Biochemist: The target is the rice protein Os07g0647600: MSQTQCSKVVRGRGRNKRKWTADEDEELVKALCEVSLDPRFKVEGGGFKNCYSQGIENILAQRLPGRGIRSSPHVDSRLKVLKRKYYAIKDMLALPRFSWDGMRKMIQCEKELYDAHCKDHPRAKSLYGIPFPYFDTFDVIYGKDRTGREEEELSAPW

The starting nanobody is: QVQLVESGGGSVQAGGSLRLSCAASGSIKDFYSVGWFRQAPGKEREGVAALRPGAGRTYYANSVKGRFTVSLDNAKNTVYLQMNSLKPEDTALYYCAAGNRFSGRGLLVRIYTYWGQGTQVTVSA

Folding the sequences together gives this model.
């Protein structure tokens, strides 16, 4: 199947608050990863063409038939939610006394420190003690957009 | 029971280069984070460099940035630390470490679970 025909994408309006199941999220993220490696959906300089979510919809239609997942609003909206969680975690991991548990796939820190952070950063809410299994995949796809930040070296308090 | 064994230490004149190796008894790609630490006499152990095998990300202490490079060879199951433009203040016992946690702000000793015995690096003025 060709996924390169971008100019004919029909876009929906408004947000749809579809509930996504764990298996749907897993297939969505797999499809995102596949599209991120496919030259047909990339622009020079590493970004995505506007139609990349149509490519994801096509993959999901084959792997999850009958779910009614459309590129707009469903794929676009869900990826926005997941990407926001990724950046909230990445920002917390840049702070002292925050770390990532690679086995449990969740933030590690004192609860009080997390609550204080969330006061000023509402997008970090609902992440304490909750796995985000897609962090590494998103970090591969999106982590390169920040020159030098991935290589910052810091003296850490004990 | 994971074992980490460092090698490649030695003596070198300032400006010289050394490459340290860390071999693991288990698969290095199974660790979330692998790193190099060092401890000079009378000082606390400090982080030097780290990588996340699954993400392909590397991290460096400011004192070594641009001079040291950490890398992983999956085929040899070995982590390397290439040290260029060495200075006398780089003199230390260098340790390889591995763990299942990561911190984006620091090379924290306490988040690493498994440690090697260390290999000595001595840089003469």
């Amino acid at each position: 199947m060709s996924q390169t025909q971008c100019s004919k994408v029909v876009r929906g309006r408004g947000r749809n608050k579809r509930k996504w199941t764990a298996d749907e999220d897993e297939e969505l993220v797999k499809a995102l990863c596949e599209v991120s490696l496919d030259p047909r959906f990339k622009v020079e300089g590493g970004g995505f063409k506007n139609c990349y979510s149509q490519g994801i919809e096509n993959i999901l239609a084959q792997r999850l038939p009958g779910r009614g997942i459309r590129s707009s609003p469903h794929v676009d909206s869900r990826l926005k939610v997941l990407k926001r969680k990724y950046y909230a975690i990445k920002d917390m991991l840049a702070l002292p006394r925050f770390s990532w548990d690679g086995m449990r796939k969740m933030i590690q820190c004192e609860k009080e420190l997390y609550d204080a952070h969330c006061k000023d950063h509402p997008r970090a809410k609902s992440l304490y003690g909750i796995p985000f299994p897609y962090f590494d995949t998103f970090d591969v796809i999106y982590g390169k957009d920040r020159t030098g930040r991935e290589e910052e070296e810091l003296s850490a308090p004990w | 029971q994971v074992q980490l064994v460092e090698s490649g230490g030695g003596s070198v004149q300032a400006g010289g280069s050394l490459r340290l190796s860390c071999a693991a008894s288990g698969s290095i790609k199974d660790f979330y984070s692998v790193g190099w630490f060092r401890q000079a006499p009378g000082k606390e152990r400090e982080g030097v460099a780290a990588l996340r095998p699954g993400a392909g990300r590397t991290y460096y202490a400011n004192s070594v940035k641009g001079r040291f490079t950490v890398s992983l060879d999956n085929a040899k199951n070995t982590v390397y630390l290439q040290m260029n433009s060495l200075k006398p203040e780089d003199t230390a016992l260098y340790y390889c470490a591995a763990g299942n946690r990561f911190s984006g702000r620091g090379l924290l000793v306490r988040i690493y679970t498994y440690w090697g015995q260390g290999t000595q690096v001595t840089v003469s003025a």

How does it sit?

Structural biologist: CDR3 pairs backbone to backbone with target L93, W100 and G102. Binder Y32 lies against target W100 and D136, while binder R52 and R57 form salt bridges around target D139. These structures and binding effects, however believable, are computed rather than measured. Numbering is sequential along each chain.

Biochemist: What comes of Y59F with F102Y?

Structural biologist: The pair is predicted to boost binding and becomes the working design. In CDR3, Y102 keeps the backbone hydrogen bond to target W100 and adds packing against L93 and W100. In CDR2, Y59 only grazes the target and F59 makes no lasting contact. That points to Y102, though neither mutation is isolated.

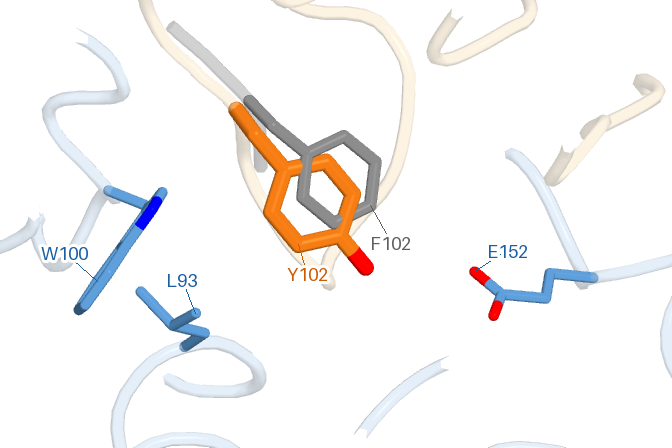
F102Y is shown near target L93, W100 and E152, with the old side chain gray, the new one orange and target residues blue. Dashes in these pictures mark polar contacts in a single prediction; a bond that most other predictions lack is treated as absent in the text.

Biochemist: And G104L?

Structural biologist: It ranks higher and is carried forward. Glycine offers only a backbone bond to target L93. Leucine keeps it and settles against K90, L93 and A94, probably covering a nonpolar patch on that target helix.

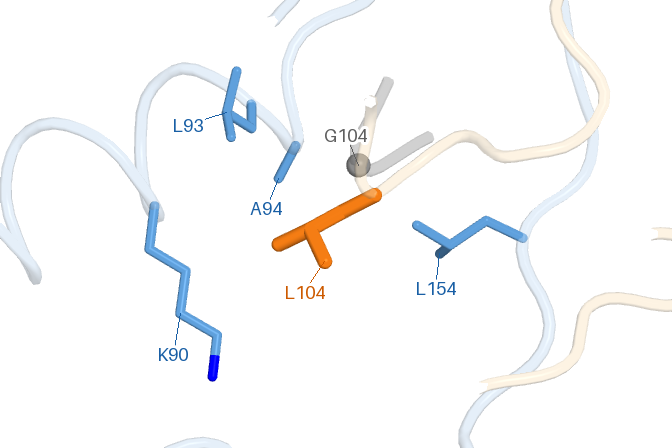
G104L is shown with target K90, L93 and A94.

Biochemist: What about Y32W with L104Q?

Structural biologist: This step ranks far lower. In CDR1, tryptophan rests on target F135 and D136 but lacks tyrosine's hydrogen bonds to K105 and D136. Glutamine gives up leucine's helix packing, and the nanobody shifts. Either mutation could be responsible, and neither is kept.

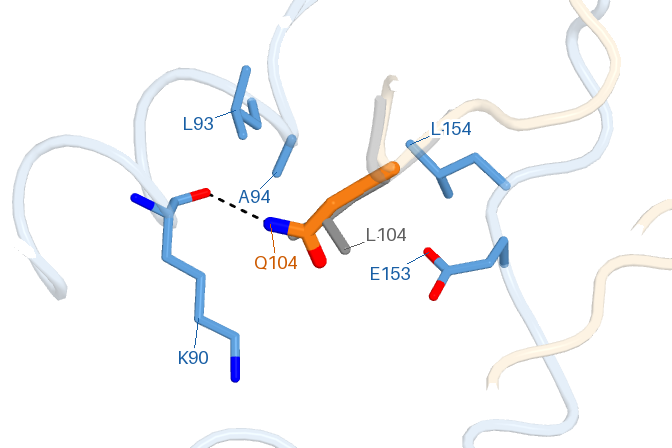
L104Q is shown with target K90, L93 and A94.

Biochemist: How does Y102Q fare?

Structural biologist: It is expected to be a much weaker binder. Tyrosine lies against target L93 and pairs with the W100 backbone, whereas the glutamine variant cannot be placed reliably. The ring may help seat the loop, and it stays.

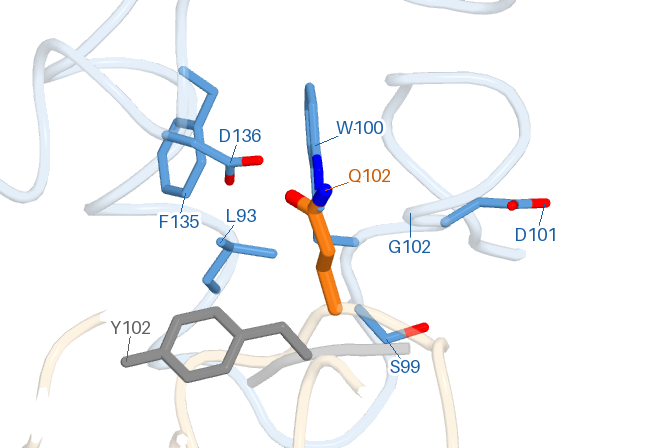
Y102Q is overlaid on the earlier pose near target L93, W100 and F135.

Biochemist: And next door, R101H?

Structural biologist: It ranks about level, so arginine remains. Arginine touches target Q108, while histidine also reaches S99, W100 and D101. Touching more of these strands brings no evident gain by itself.

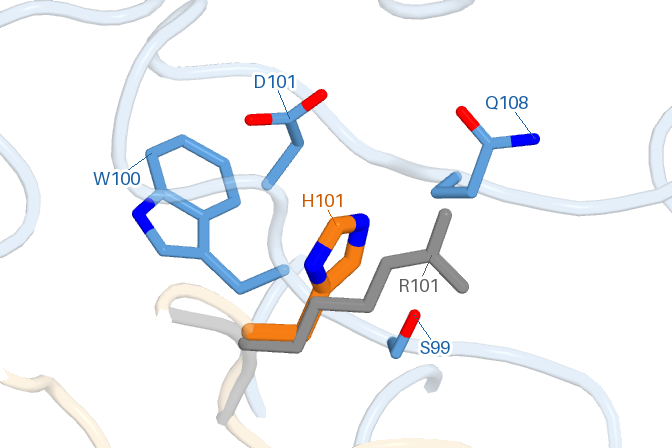
R101H is shown with target S99, W100, D101 and Q108.

Biochemist: What does R52Y do in CDR2?

Structural biologist: It is predicted to diminish binding sharply and is dropped. Arginine bridges target D136 and D139, and with tyrosine no dependable pose emerges. A neutral ring presumably cannot satisfy that acidic pair.

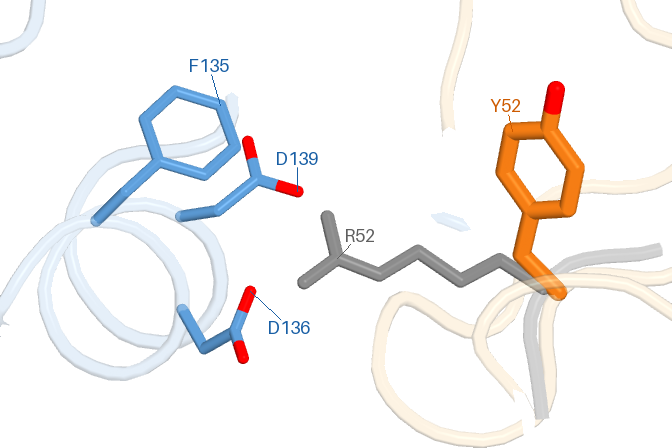
R52Y is shown with target F135, D136 and D139.

Biochemist: How about G56S with I111R?

Structural biologist: The pair is far inferior by the score and is discarded. Binder G56 skims the target around D145 to G148, and binder I111 brushes target S99. The variant has no convincing placement, which such faint contacts do not explain.

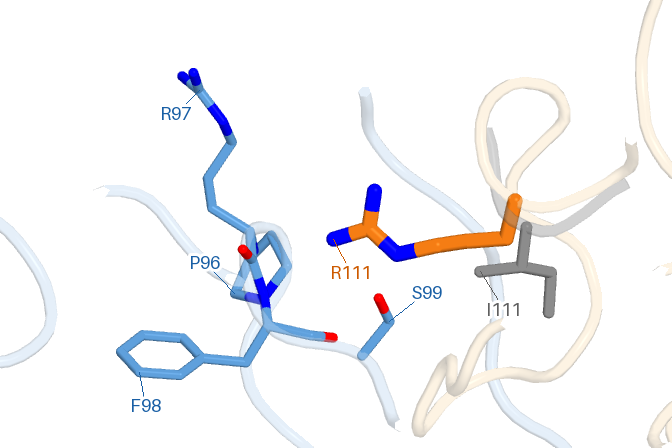
I111R is overlaid on the earlier pose near target P96, R97, F98 and S99.

Biochemist: And Y32F with S103T?

Structural biologist: They rank much lower, so neither stays. Phenylalanine preserves the packing on target W100, G102 and D136, but has no hydroxyl to bond with K105 and D136. Threonine trades serine's hydrogen bond to the target L93 backbone for contact with S99. Both polar losses may matter.

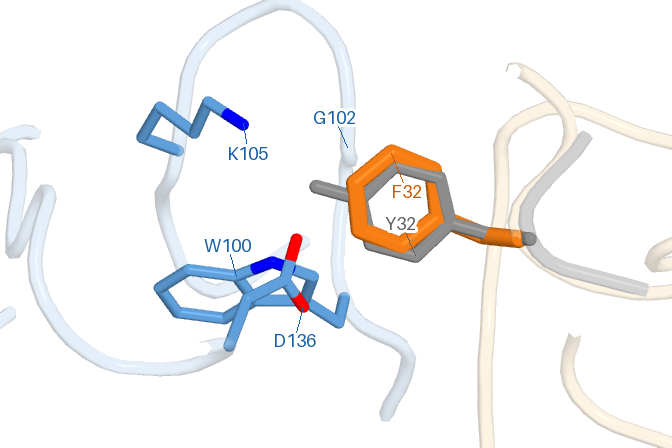
Y32F is shown with target W100, G102, K105 and D136.

Biochemist: What about S103V alone?

Structural biologist: It is expected to be a weaker binder, and serine remains. Valine also meets target S99 and cannot make the side-chain bond to L93, suggesting that this bond is useful. Binder Y32 also switches a hydrogen bond from target K105 to W100.

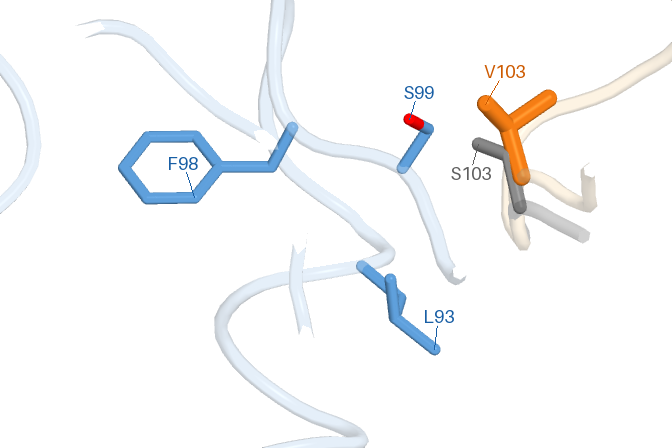
S103V is shown with target L93, F98 and S99.

Biochemist: Where does R57S with L108T land?

Structural biologist: It ranks lower and is set aside. In CDR2, R57 forms salt bridges with target D139 and D145, despite lying near the positive K90, while serine holds no steady contact. Binder L108 is peripheral, and threonine there loses even its light touch. The lost bridges seem the likelier cause.

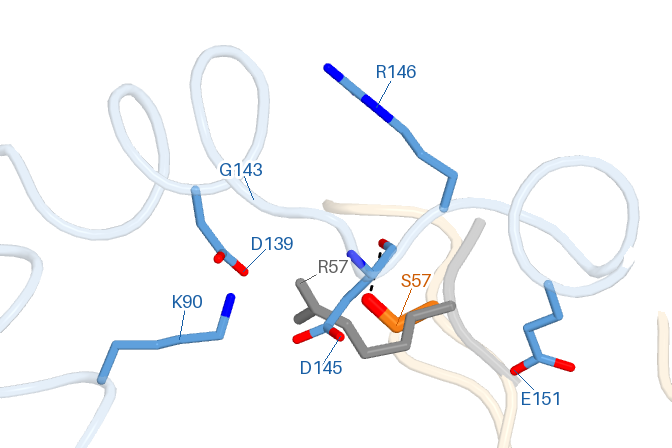
R57S is shown with target K90, D139 and D145.

Biochemist: What happens with Y32K?

Structural biologist: It is predicted to diminish binding greatly, so tyrosine stays. The variant finds no reliable pose. Lysine might suit target D136, but it lacks a ring to lay against W100 and could repel K105.

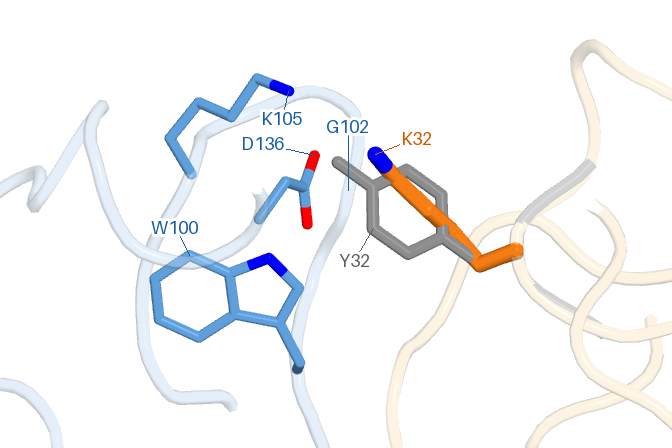
Y32K is overlaid on the earlier pose near target W100, K105 and D136.

Biochemist: And Y102H?

Structural biologist: By the score it is far inferior, and it is dropped. Histidine retains the backbone bond to target W100, but the L93 packing disappears and the binder moves. Apparently a smaller, more polar ring cannot stand in for tyrosine.

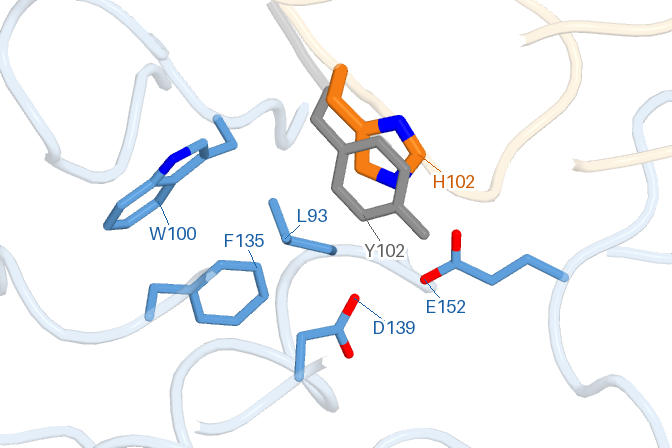
Y102H is shown with target L93, W100 and F135.

Biochemist: How does L104I compare?

Structural biologist: It ranks far lower, leaving leucine in place. Leucine fits against target K90, L93 and A94, yet its isomer yields no trustworthy pose. Branching nearer the backbone may crowd the main-chain bond to L93.

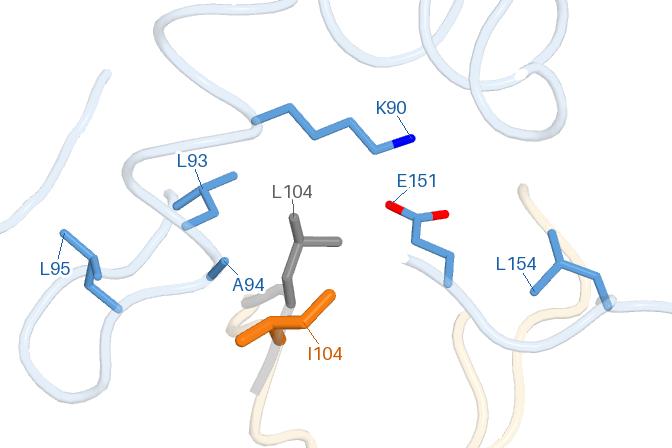
L104I is shown with target K90, L93 and A94.

Biochemist: What of N100H in CDR3?

Structural biologist: Predicted binding is essentially unchanged, and asparagine is retained. Both residues pair with the target G102 backbone and lean on M103, so the exact side chain may matter less here.

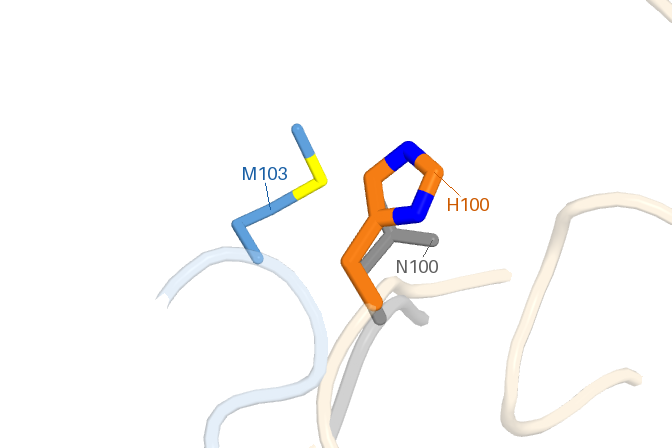
N100H is shown with target M103.

Biochemist: And R101F?

Structural biologist: It is superior by the score and joins the working design. Phenylalanine keeps arginine's contact with target Q108 and adds D101. A nonpolar ring may lie better across these strands, though contacts alone do not explain why histidine, which touches both, gains nothing.

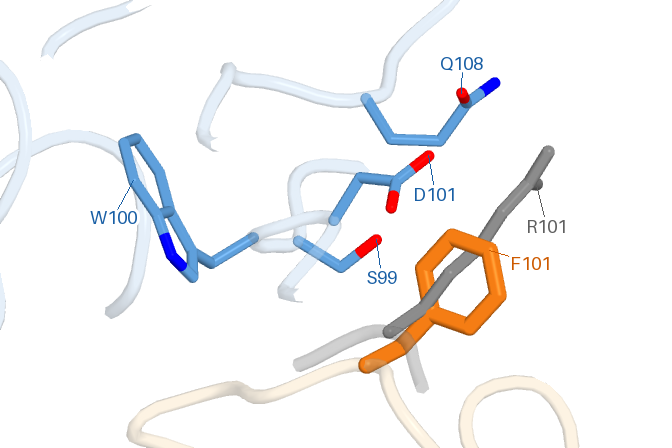
R101F is shown with target S99, W100, D101 and Q108.

Biochemist: What does R110E do?

Structural biologist: This step is predicted to diminish binding and is not kept. Late in CDR3, arginine bonds to the target P96 backbone and lies along R97 and W158. Glutamate holds none of these contacts, and the pose changes. It cannot donate that hydrogen bond, and target R97 may repel it.

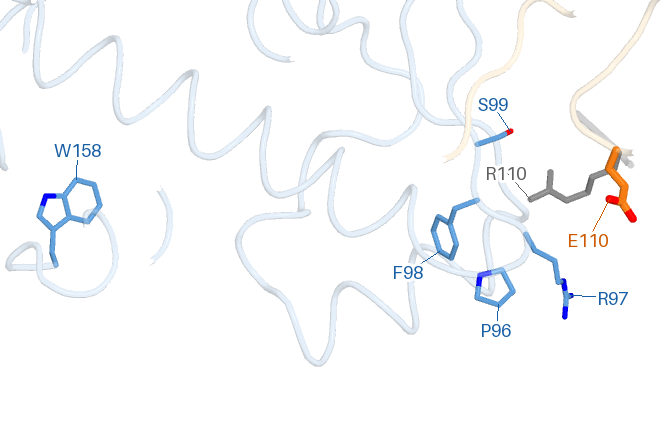
R110E is shown with target P96, R97 and W158.

Biochemist: How about S103F?

Structural biologist: It is expected to be a far weaker binder and is rejected. Serine bonds to the target L93 backbone, while the phenylalanine variant cannot be placed with confidence. The ring offers no such bond and is probably too bulky.

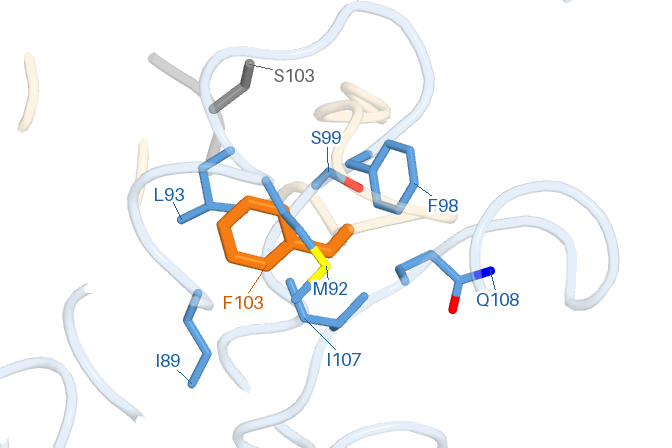
S103F is overlaid on the earlier pose near target M92, L93, F98 and S99.

Biochemist: And S103N?

Structural biologist: It ranks about the same, so serine stays. Asparagine preserves the bond to the target L93 backbone and adds others to L95 and F98. That fits a need to keep the L93 bond, with no apparent reward for extras.

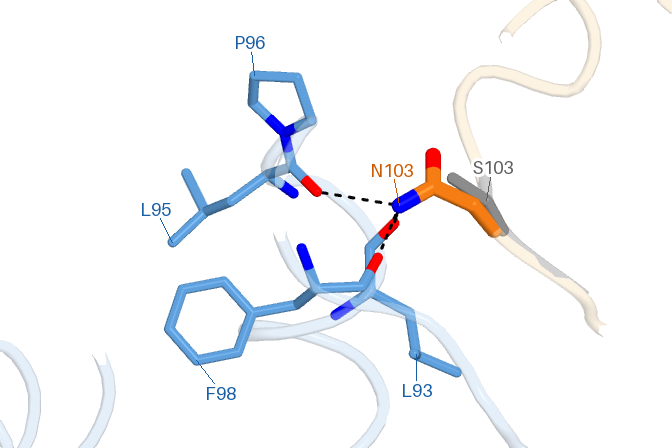
S103N is shown with target L93, L95 and F98.

Biochemist: Which design is best overall?

Structural biologist: The one carrying Y59F, R101F, F102Y and G104L ranks far higher than the start, with moderate confidence in its predicted interface. Its sequence is: QVQLVESGGGSVQAGGSLRLSCAASGSIKDFYSVGWFRQAPGKEREGVAALRPGAGRTFYANSVKGRFTVSLDNAKNTVYLQMNSLKPEDTALYYCAAGNFYSLRGLLVRIYTYWGQGTQVTVSA

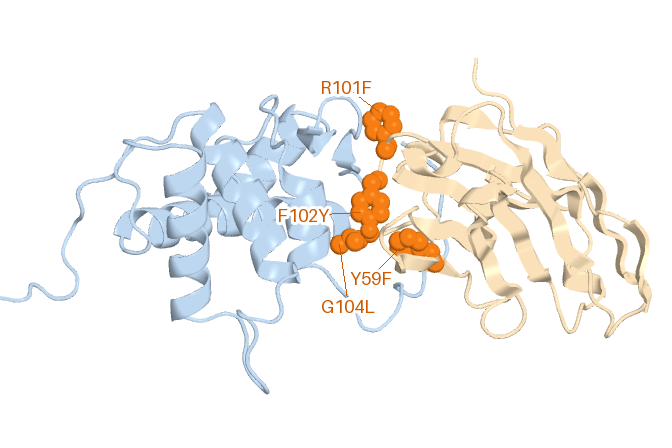
The final complex has the target pale blue, the binder pale orange and side chains that differ from the start as orange spheres.

Biochemist: So what does this target want from a binder?

Structural biologist: The predictions favor a CDR3 that pairs with the target backbone at L93, W100 and G102 and packs closely around those bonds. That means binder F101 across the strands, Y102 against target L93, and L104 on the helix, with serine or asparagine at binder position 103 bonding to the target backbone. Binder position 100 accepts asparagine or histidine.

Around that core, they favor binder Y32 with both ring and hydroxyl, R52 and R57 facing the target's aspartates, and R110 beside target P96 and W158. They argue against removing those positive charges, putting nonpolar side chains at binder position 103, using glutamine or histidine at 102, or assuming isoleucine can replace leucine at 104.